Engineer: What is the target?

Analyst: A DUF86 domain-containing protein from Bacillota, possibly just one domain of it. The site is mostly helical, with hydrophobic and charged side chains exposed.

Engineer: The target sequence is: MIEMIKKELDILEKYTEILSVAYTYDEEAFIHEPLIYGGAERFIILGLKSIVDVCRMVIDYCNFKRTDDYREMIRTLEYKKVYPSWLSESLVKNIKYIFTLKYDYLKYMNKKELYTLLEEIIRDFRHFKKYVLEYIV

The starting design, a 72-residue minibinder, is: SFSNPADFSLLVSIYALGKENLERLRRRLAEAEAAHAESGEPTAEEVEEMREEIRDLEGYLEKLAEYIEESQ

A model of the two together, with the target as the first chain:
């Protein structure tokens, strides 16, 4: 169980590394590179799914109360003091992107907004890995 | 077309990780299909959403592969 959690956190780190390199582009360069911001969009979503999977595994491993609601999963780890409220609030705010994978609505995510989101996402993914590893090790 | 070597390197990294994730998603889809057939959960609509996600990633990676090949 712990090895499965660590393996998923290693995958999350791979997403974070690529997003970090993408963020080294200034905003103007980023918004005019569709293959770069297209990859960033997909890895943000995949990373958030990895976070939900890790939350589910921690809840099961620690025998916390199960739920099917992603926001409740994220909050459960906060209530159990796995991570502070600031991280929980940010993840809950951004988890909606898992549900908006129908890219017919790419206009809903302005690419300048996407670029601004990258900093938050990179910070959150790194801290999530750090706090979860500290809790389970 | 890219004149910046850093852009090419990043796109190759995105492609490699994307391919790895495509394999993960395919395995999860196979598991979800078996579970649906056994118990009805995940639902048929949830399984179809997984198929759509895979098709989307496949399409993006195909475009990326073409672009990488044209840039060599």
């Amino acid at each position: 169980m712990i090895e499965m959690i660590k393996k998923e956190l290693d995958i999350l780190e791979k997403y974070t590394e690529i997003l970090s390199v993408a963020y080294t582009y200034d905003e103007e360069a980023f918004i005019h590179e569709p293959l770069i911001y297209g990859g960033a969009e997909r890895f943000i979503i995949l990373g958030l799914k990895s976070i939900v999977d890790v939350c589910r595994m921690v809840i099961d491993y620690c025998n916390f109360k199960r739920t099917d609601d992603y926001r409740e999963m994220i909050r459960t780890l906060e209530y159990k003091k796995v991570y502070p409220s600031w991280l929980s609030e940010s993840l809950v705010k951004n988890i909606k992107y898992i549900f908006t994978l129908k890219y017919d609505y790419l206009k809903y995510m302005n690419k300048k907004e996407l670029y601004t989101l990258l900093e938050e996402i990179i910070r959150d993914f790194r801290h999530f890995k750090k706090y979860v590893l500290e809790y389970i090790v | 077309s890219f004149s910046n070597p850093a852009d090419f390197s990043l796109l190759v990294s995105i492609y490699a990780l994307g391919k790895e994730n495509l394999e993960r998603l395919r395995r999860r889809l196979a598991e979800a299909e078996a579970a649906h057939a056994e118990s009805g959960e995940p639902t048929a609509e949830e399984v179809e959403e997984m198929r759509e996600e895979i098709r989307d990633l496949e399409g993006y990676l195909e475009k990326l592969a073409e672009y990488i090949e044209e840039s060599q």

The best design so far serves as the template for each mutant. How should I read the comparisons?

Analyst: All structures and changes in binding are predictions, not measurements.

Engineer: Take L10→A with L17→A, in the binder's first helix. L10 rests on target V21, A22, Y25 and I36, and L17 on K14, Y15, I18 and F43. What happens to binding?

Analyst: It is predicted to fall sharply. A10 only grazes V21, A17 keeps just I18, and binder I14 loses target I18 and F43. Binder R24 gains a hydrogen bond to target Y15, but alanines are probably too short to cover this hydrophobic surface. Their separate effects are unresolved.

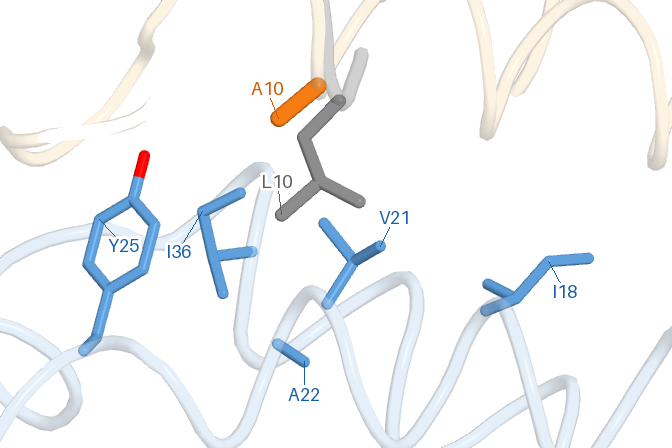
L10→A near target V21, A22, Y25 and I36, with the old side chain gray, the new one orange and target residues blue. Each close-up shows one of several predicted models, with close polar atoms joined by dashes; the discussion ignores those that don't recur across predictions.

Engineer: In the second helix, E53 forms a salt bridge with target K49 and touches L101. Would E53→F outcompete the template?

Analyst: Yes, the prediction is that it would. F53 lies against target I45, L46 and L101, and binder E45 gains a salt bridge to target K102. A ring likely suits these nonpolar neighbors well enough to repay the lost bridge to K49. This mutant becomes the template.

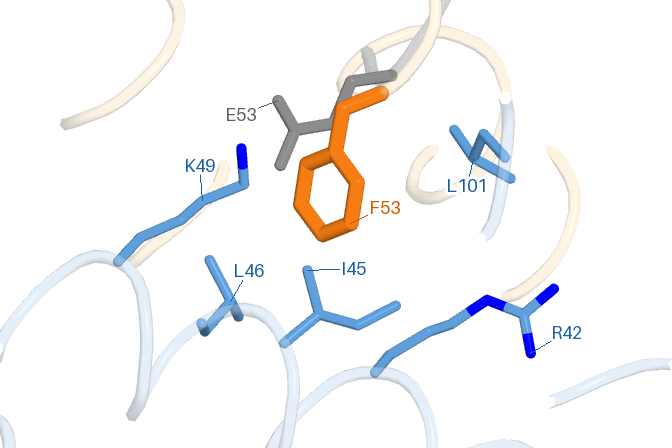
E53→F beside target I45, L46, K49 and L101.

Engineer: Loop residue F2 touches target E33 and I36. D7, in the first helix, hydrogen-bonds to target Y25 and sits near the like-charged E33. Tighter or looser after F2→H with D7→Y?

Analyst: Neither, really, as modelled. H2 hardly reaches E33, while Y7 contacts Y25, E33 and I36 without the hydrogen bonds. Gains and losses may cancel, and the template stands.

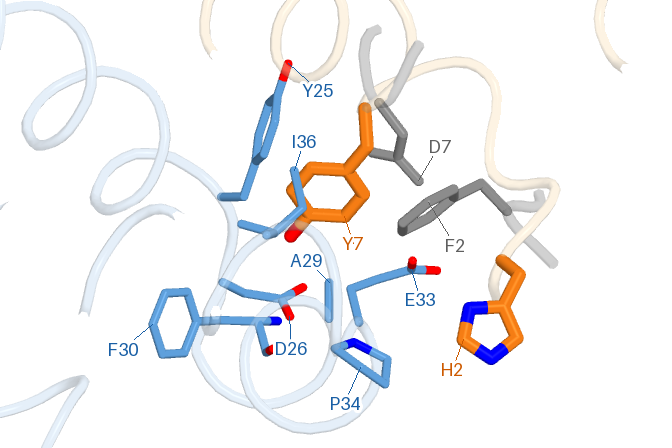
F2→H and D7→Y near target Y25, E33 and I36.

Engineer: L17 covers target K14, Y15, I18 and F43. What does L17→P do to binding?

Analyst: It likely goes down a long way. P17 just brushes I18, and binder E20 loses its salt bridge to target K14, though R24 gains the hydrogen bond to Y15. Proline lacks both leucine's reach and the backbone NH that a helix uses, so lost packing and helix strain could each contribute.

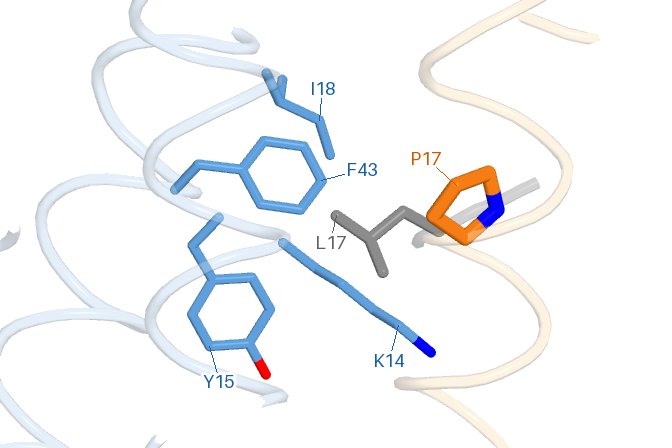
L17→P facing target K14, Y15, I18 and F43.

Engineer: In the first helix, I14 touches target I18 and F43, while N21 hydrogen-bonds to Y15 and contacts L46. Would I14→Y with N21→A beat the template?

Analyst: Yes, it is expected to. Y14 keeps I18 and F43, extends to I36 and G39, and hydrogen-bonds to the target backbone at I36 and A40. A21 still touches Y15 and L46 but gives up the hydrogen bond. Tyrosine plausibly fills more space while anchoring its hydroxyl, though neither substitution appears alone, so the gain belongs to the pair. Both join F53 in the template.

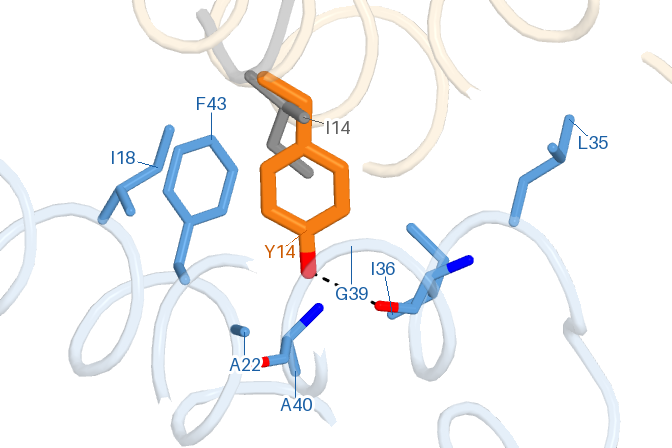
I14→Y among target I18, I36, G39, A40 and F43.

Engineer: Next is E38→A with Y60→F. E38, in the first helix, has no lasting hold on the target. Y60, in the second, lies over target L35, G38, G39 and R42, hydrogen-bonding to the backbone of L35 and G39. Tighter or looser?

Analyst: Neither, by prediction. A38 stays clear of the target, and F60 keeps the same neighbors without the hydrogen bonds. The ring may be what counts, since glycines let it come close to the target helix.

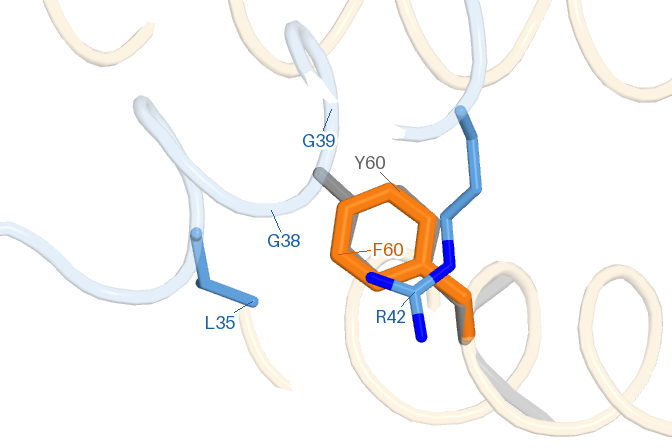
Y60→F over target L35, G38, G39 and R42.

Engineer: Now pair Y60→F, at that glycine patch, with E41→K, where the loop glutamate makes no consistent target contact. What happens to binding?

Analyst: It likely stays put. K41 forms a salt bridge with target D68, F60 keeps the ring contacts, and binder L10 picks up target I18. The new contacts bring no evident benefit.

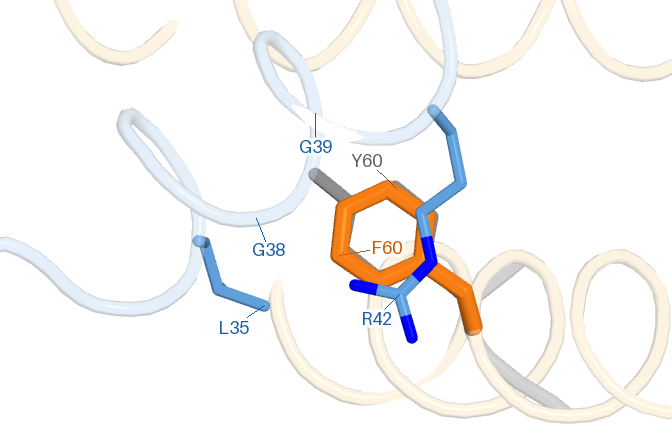
Y60→F with target L35, G38, G39 and R42.

Engineer: Would D7→T with Y60→F outcompete the template? D7 bonds to target Y25, and Y60 to the backbone of L35 and G39.

Analyst: Plausibly not; the predictions look evenly matched. T7 keeps only the backbone hydrogen bond to Y25, and F60 stays in place without its hydroxyl. The lost bonds seem dispensable here.

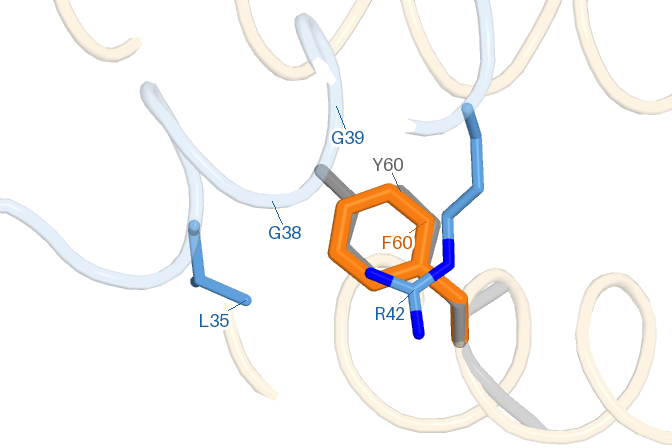
Y60→F against target L35, G38, G39 and R42.

Engineer: And D7→T alone, replacing the aspartate that lies against target Y25 and near E33: tighter or looser?

Analyst: Neither is predicted. T7 retains the backbone bond to Y25 and touches I36. Relief from the like charge might offset the lost side-chain bond, or both may matter little.

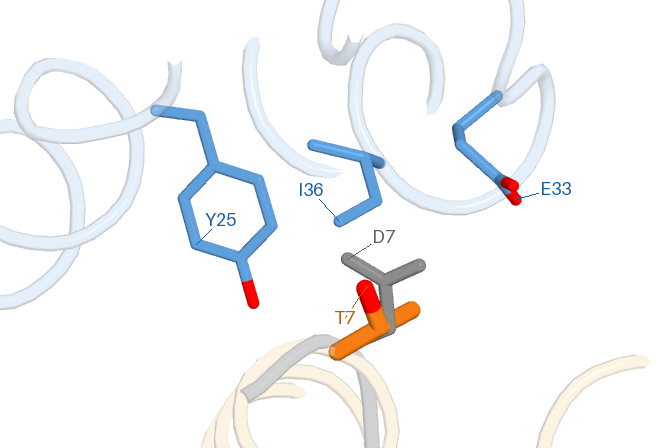
D7→T near target Y25, E33 and I36.

Engineer: What happens with Y60→F alone, removing the hydroxyl beside target L35 and G39?

Analyst: Binding likely holds level. F60 still covers L35, G38, G39 and R42. With the substitution isolated, the hydroxyl appears optional, perhaps because its bonds only repay the cost of leaving water.

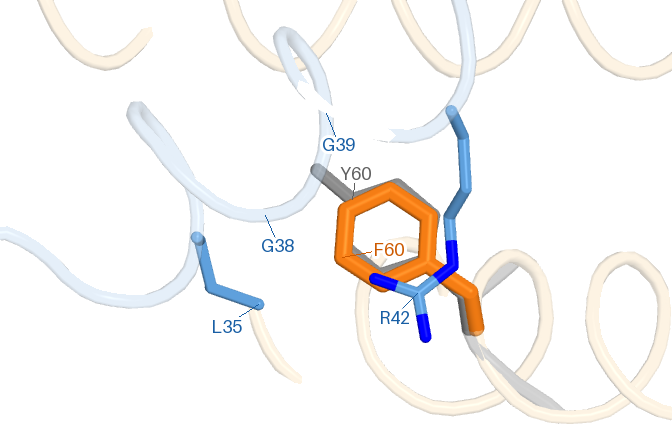
Y60→F beside target L35, G38, G39 and R42.

Engineer: A6, early in the first helix, has a backbone hydrogen bond to target Y25. Would A6→S win out over the template?

Analyst: Probably not; they are modelled as about equal. S6 only skims Y25, and the bond no longer shows, which suggests this edge contact carries little weight.

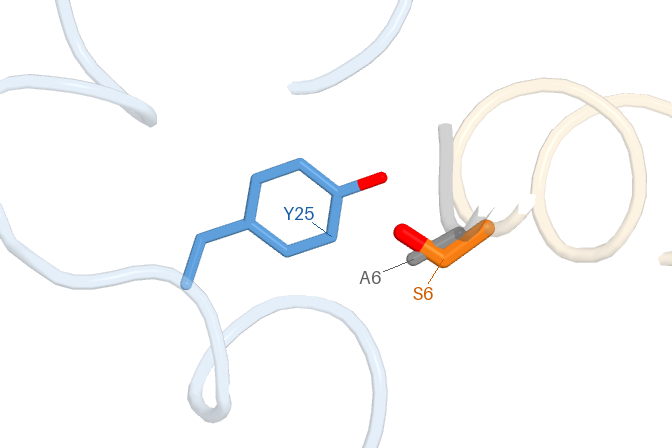
A6→S next to target Y25.

Engineer: Tighter or looser after E41→K alone, at the loop position with no settled target partner?

Analyst: Neither, in the prediction. K41 again bridges to target D68. An ion pair on a flexible loop may gain little, as water competes for both charges.

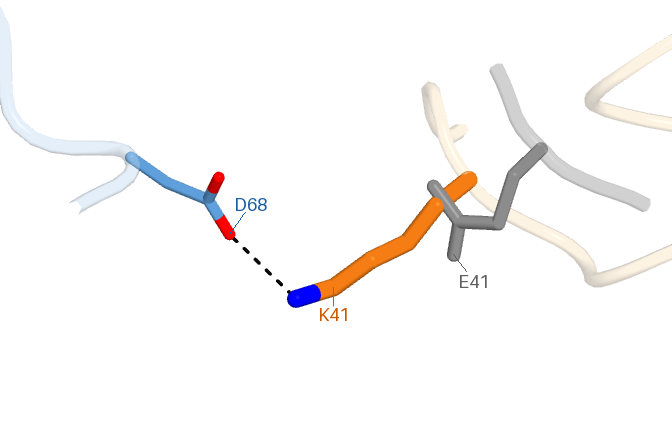
E41→K near target D68.

Engineer: S13, in the first helix, touches target I18. How does binding respond to S13→G?

Analyst: It likely stays about the same. G13 has little contact with I18, but binder L10 now meets that residue, possibly compensating.

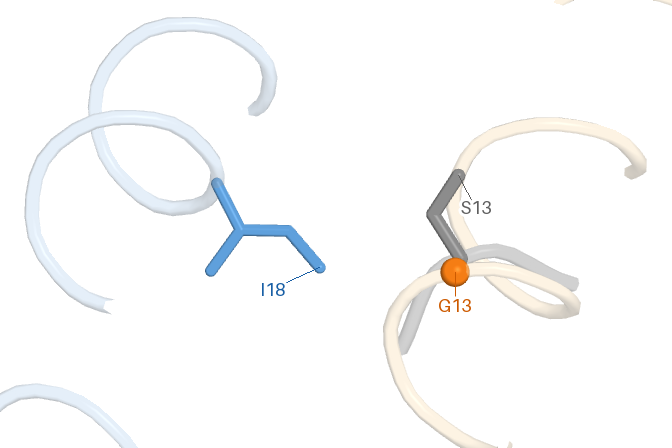
S13→G beside target I18.

Engineer: E23, on the same helix, does not regularly meet the target. Would E23→A outcompete the template?

Analyst: Plausibly not; the computed result is a tie. A23 is also away from the interface, so there is presumably little to gain or lose.

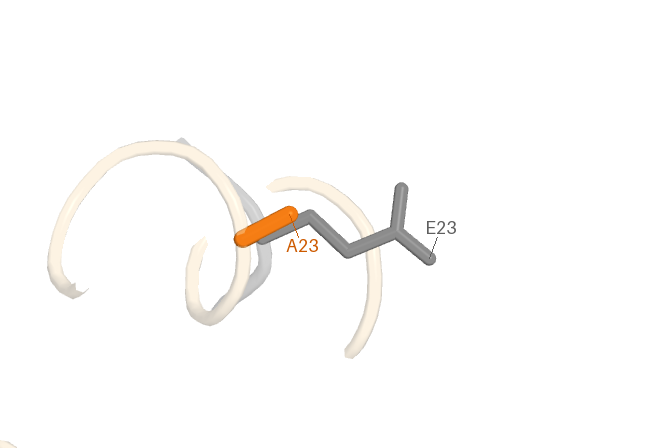
E23→A, with no target residue close enough to draw.

Engineer: N4, in the opening loop, has no persistent target contact. Tighter or looser with N4→D?

Analyst: No real shift is expected. D4 finds no partner either, so its charge probably just faces water.

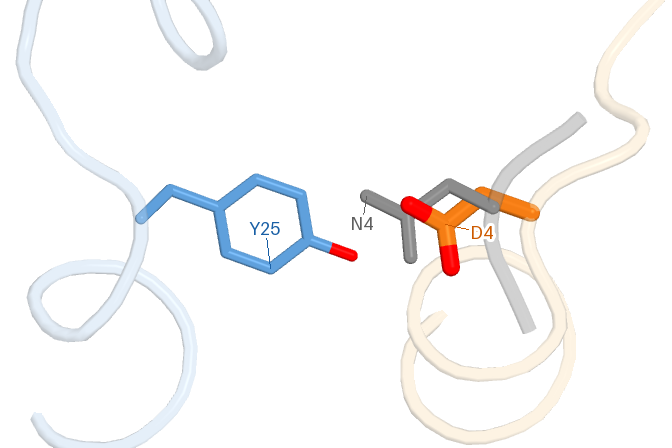
N4→D with target Y25.

Engineer: L10 sits against target V21, A22, Y25 and I36. What becomes of binding after L10→I?

Analyst: It likely stays where it is. I10 loses I36 but keeps the others. Unlike the alanine in the earlier double mutant, isoleucine preserves the hydrophobic bulk, which may be enough.

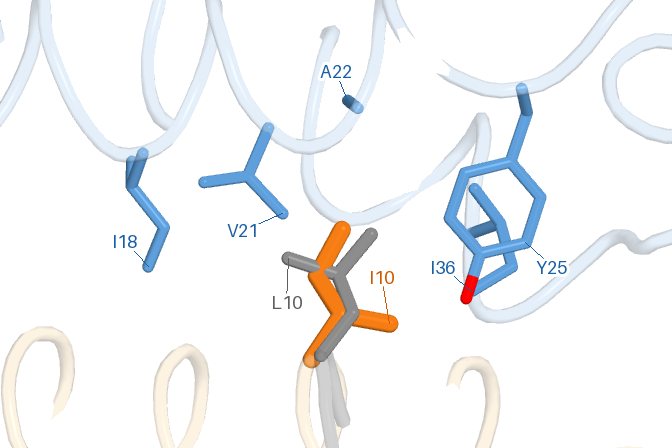
L10→I among target V21, A22, Y25 and I36.

Engineer: Would N4→D with S13→G outdo the template? N4 is off the interface, and S13 meets target I18.

Analyst: Plausibly not; predicted binding is similar. D4 remains unpartnered, G13 largely lets go of I18, and binder L10 takes it up. Binder E41 also comes near the like-charged target D68, at no apparent cost. The template is unchanged.

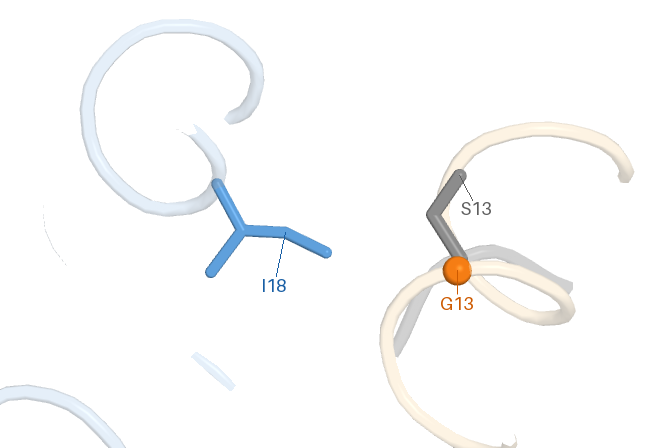
S13→G near target I18.

Engineer: In the second helix, D56 bridges to target R42 and touches L101, while Y60 covers L35, G38, G39 and R42. Tighter or looser after D56→W with Y60→E?

Analyst: Much looser, by prediction, and the binder adopts a different pose. W56 lands on target K14 and Y15, and E60 finds no stable contact. Losing the salt bridge, adding bulk at 56 and trading a ring for a charge at 60 could all unseat the helix; the pair does not separate them.

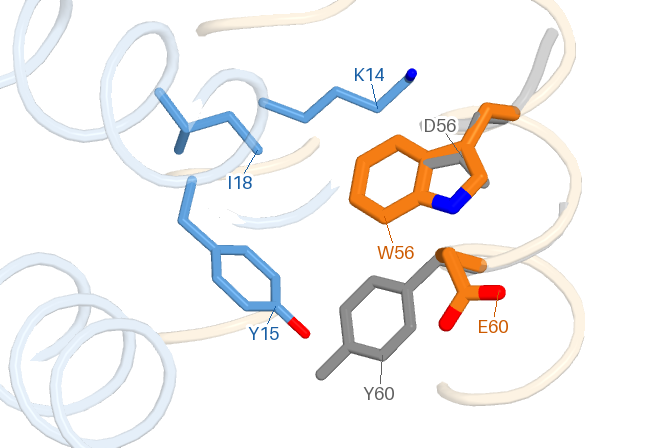
D56→W and Y60→E with target K14, Y15 and I18, the old binder laid onto the new pose.

Engineer: Which design comes out best overall?

Analyst: The one carrying E53→F, I14→Y and N21→A. It is predicted to bind better than the start, with a confidently modelled interface.

Its sequence is: SFSNPADFSLLVSYYALGKEALERLRRRLAEAEAAHAESGEPTAEEVEEMREFIRDLEGYLEKLAEYIEESQ

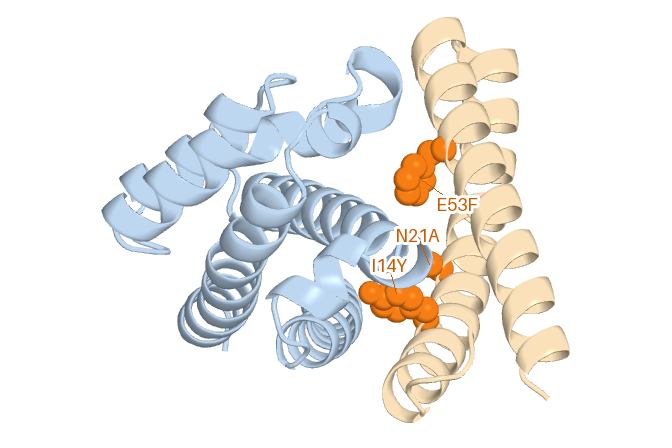
The whole final complex, target pale blue and binder pale orange, with side chains that differ from the start as orange spheres.

Engineer: So what does this target want from a binder?

Analyst: The predictions favor hydrophobic coverage from both helices. On the first, that means leucine or isoleucine at 10 against target V21, A22 and Y25, and leucine at 17 over Y15, I18 and F43. Tyrosine at 14, reaching the target backbone at I36 and A40, is favored together with alanine at 21. On the second, they favor phenylalanine at 53 against target I45, L46 and L101, and either tyrosine or phenylalanine at 60 over G38 and G39.

Salt bridges flank this core: binder E20 to target K14, R24 to E8, R28 to E8 and D53, E45 and E49 to K102, and D56 to R42, though their individual worth is untested. The substitutions at binder 2, 4, 6, 7, 13, 23, 38 and 41 make little predicted difference. The predictions argue against shrinking both 10 and 17 to alanine, placing proline at 17, or combining tryptophan at 56 with glutamate at 60.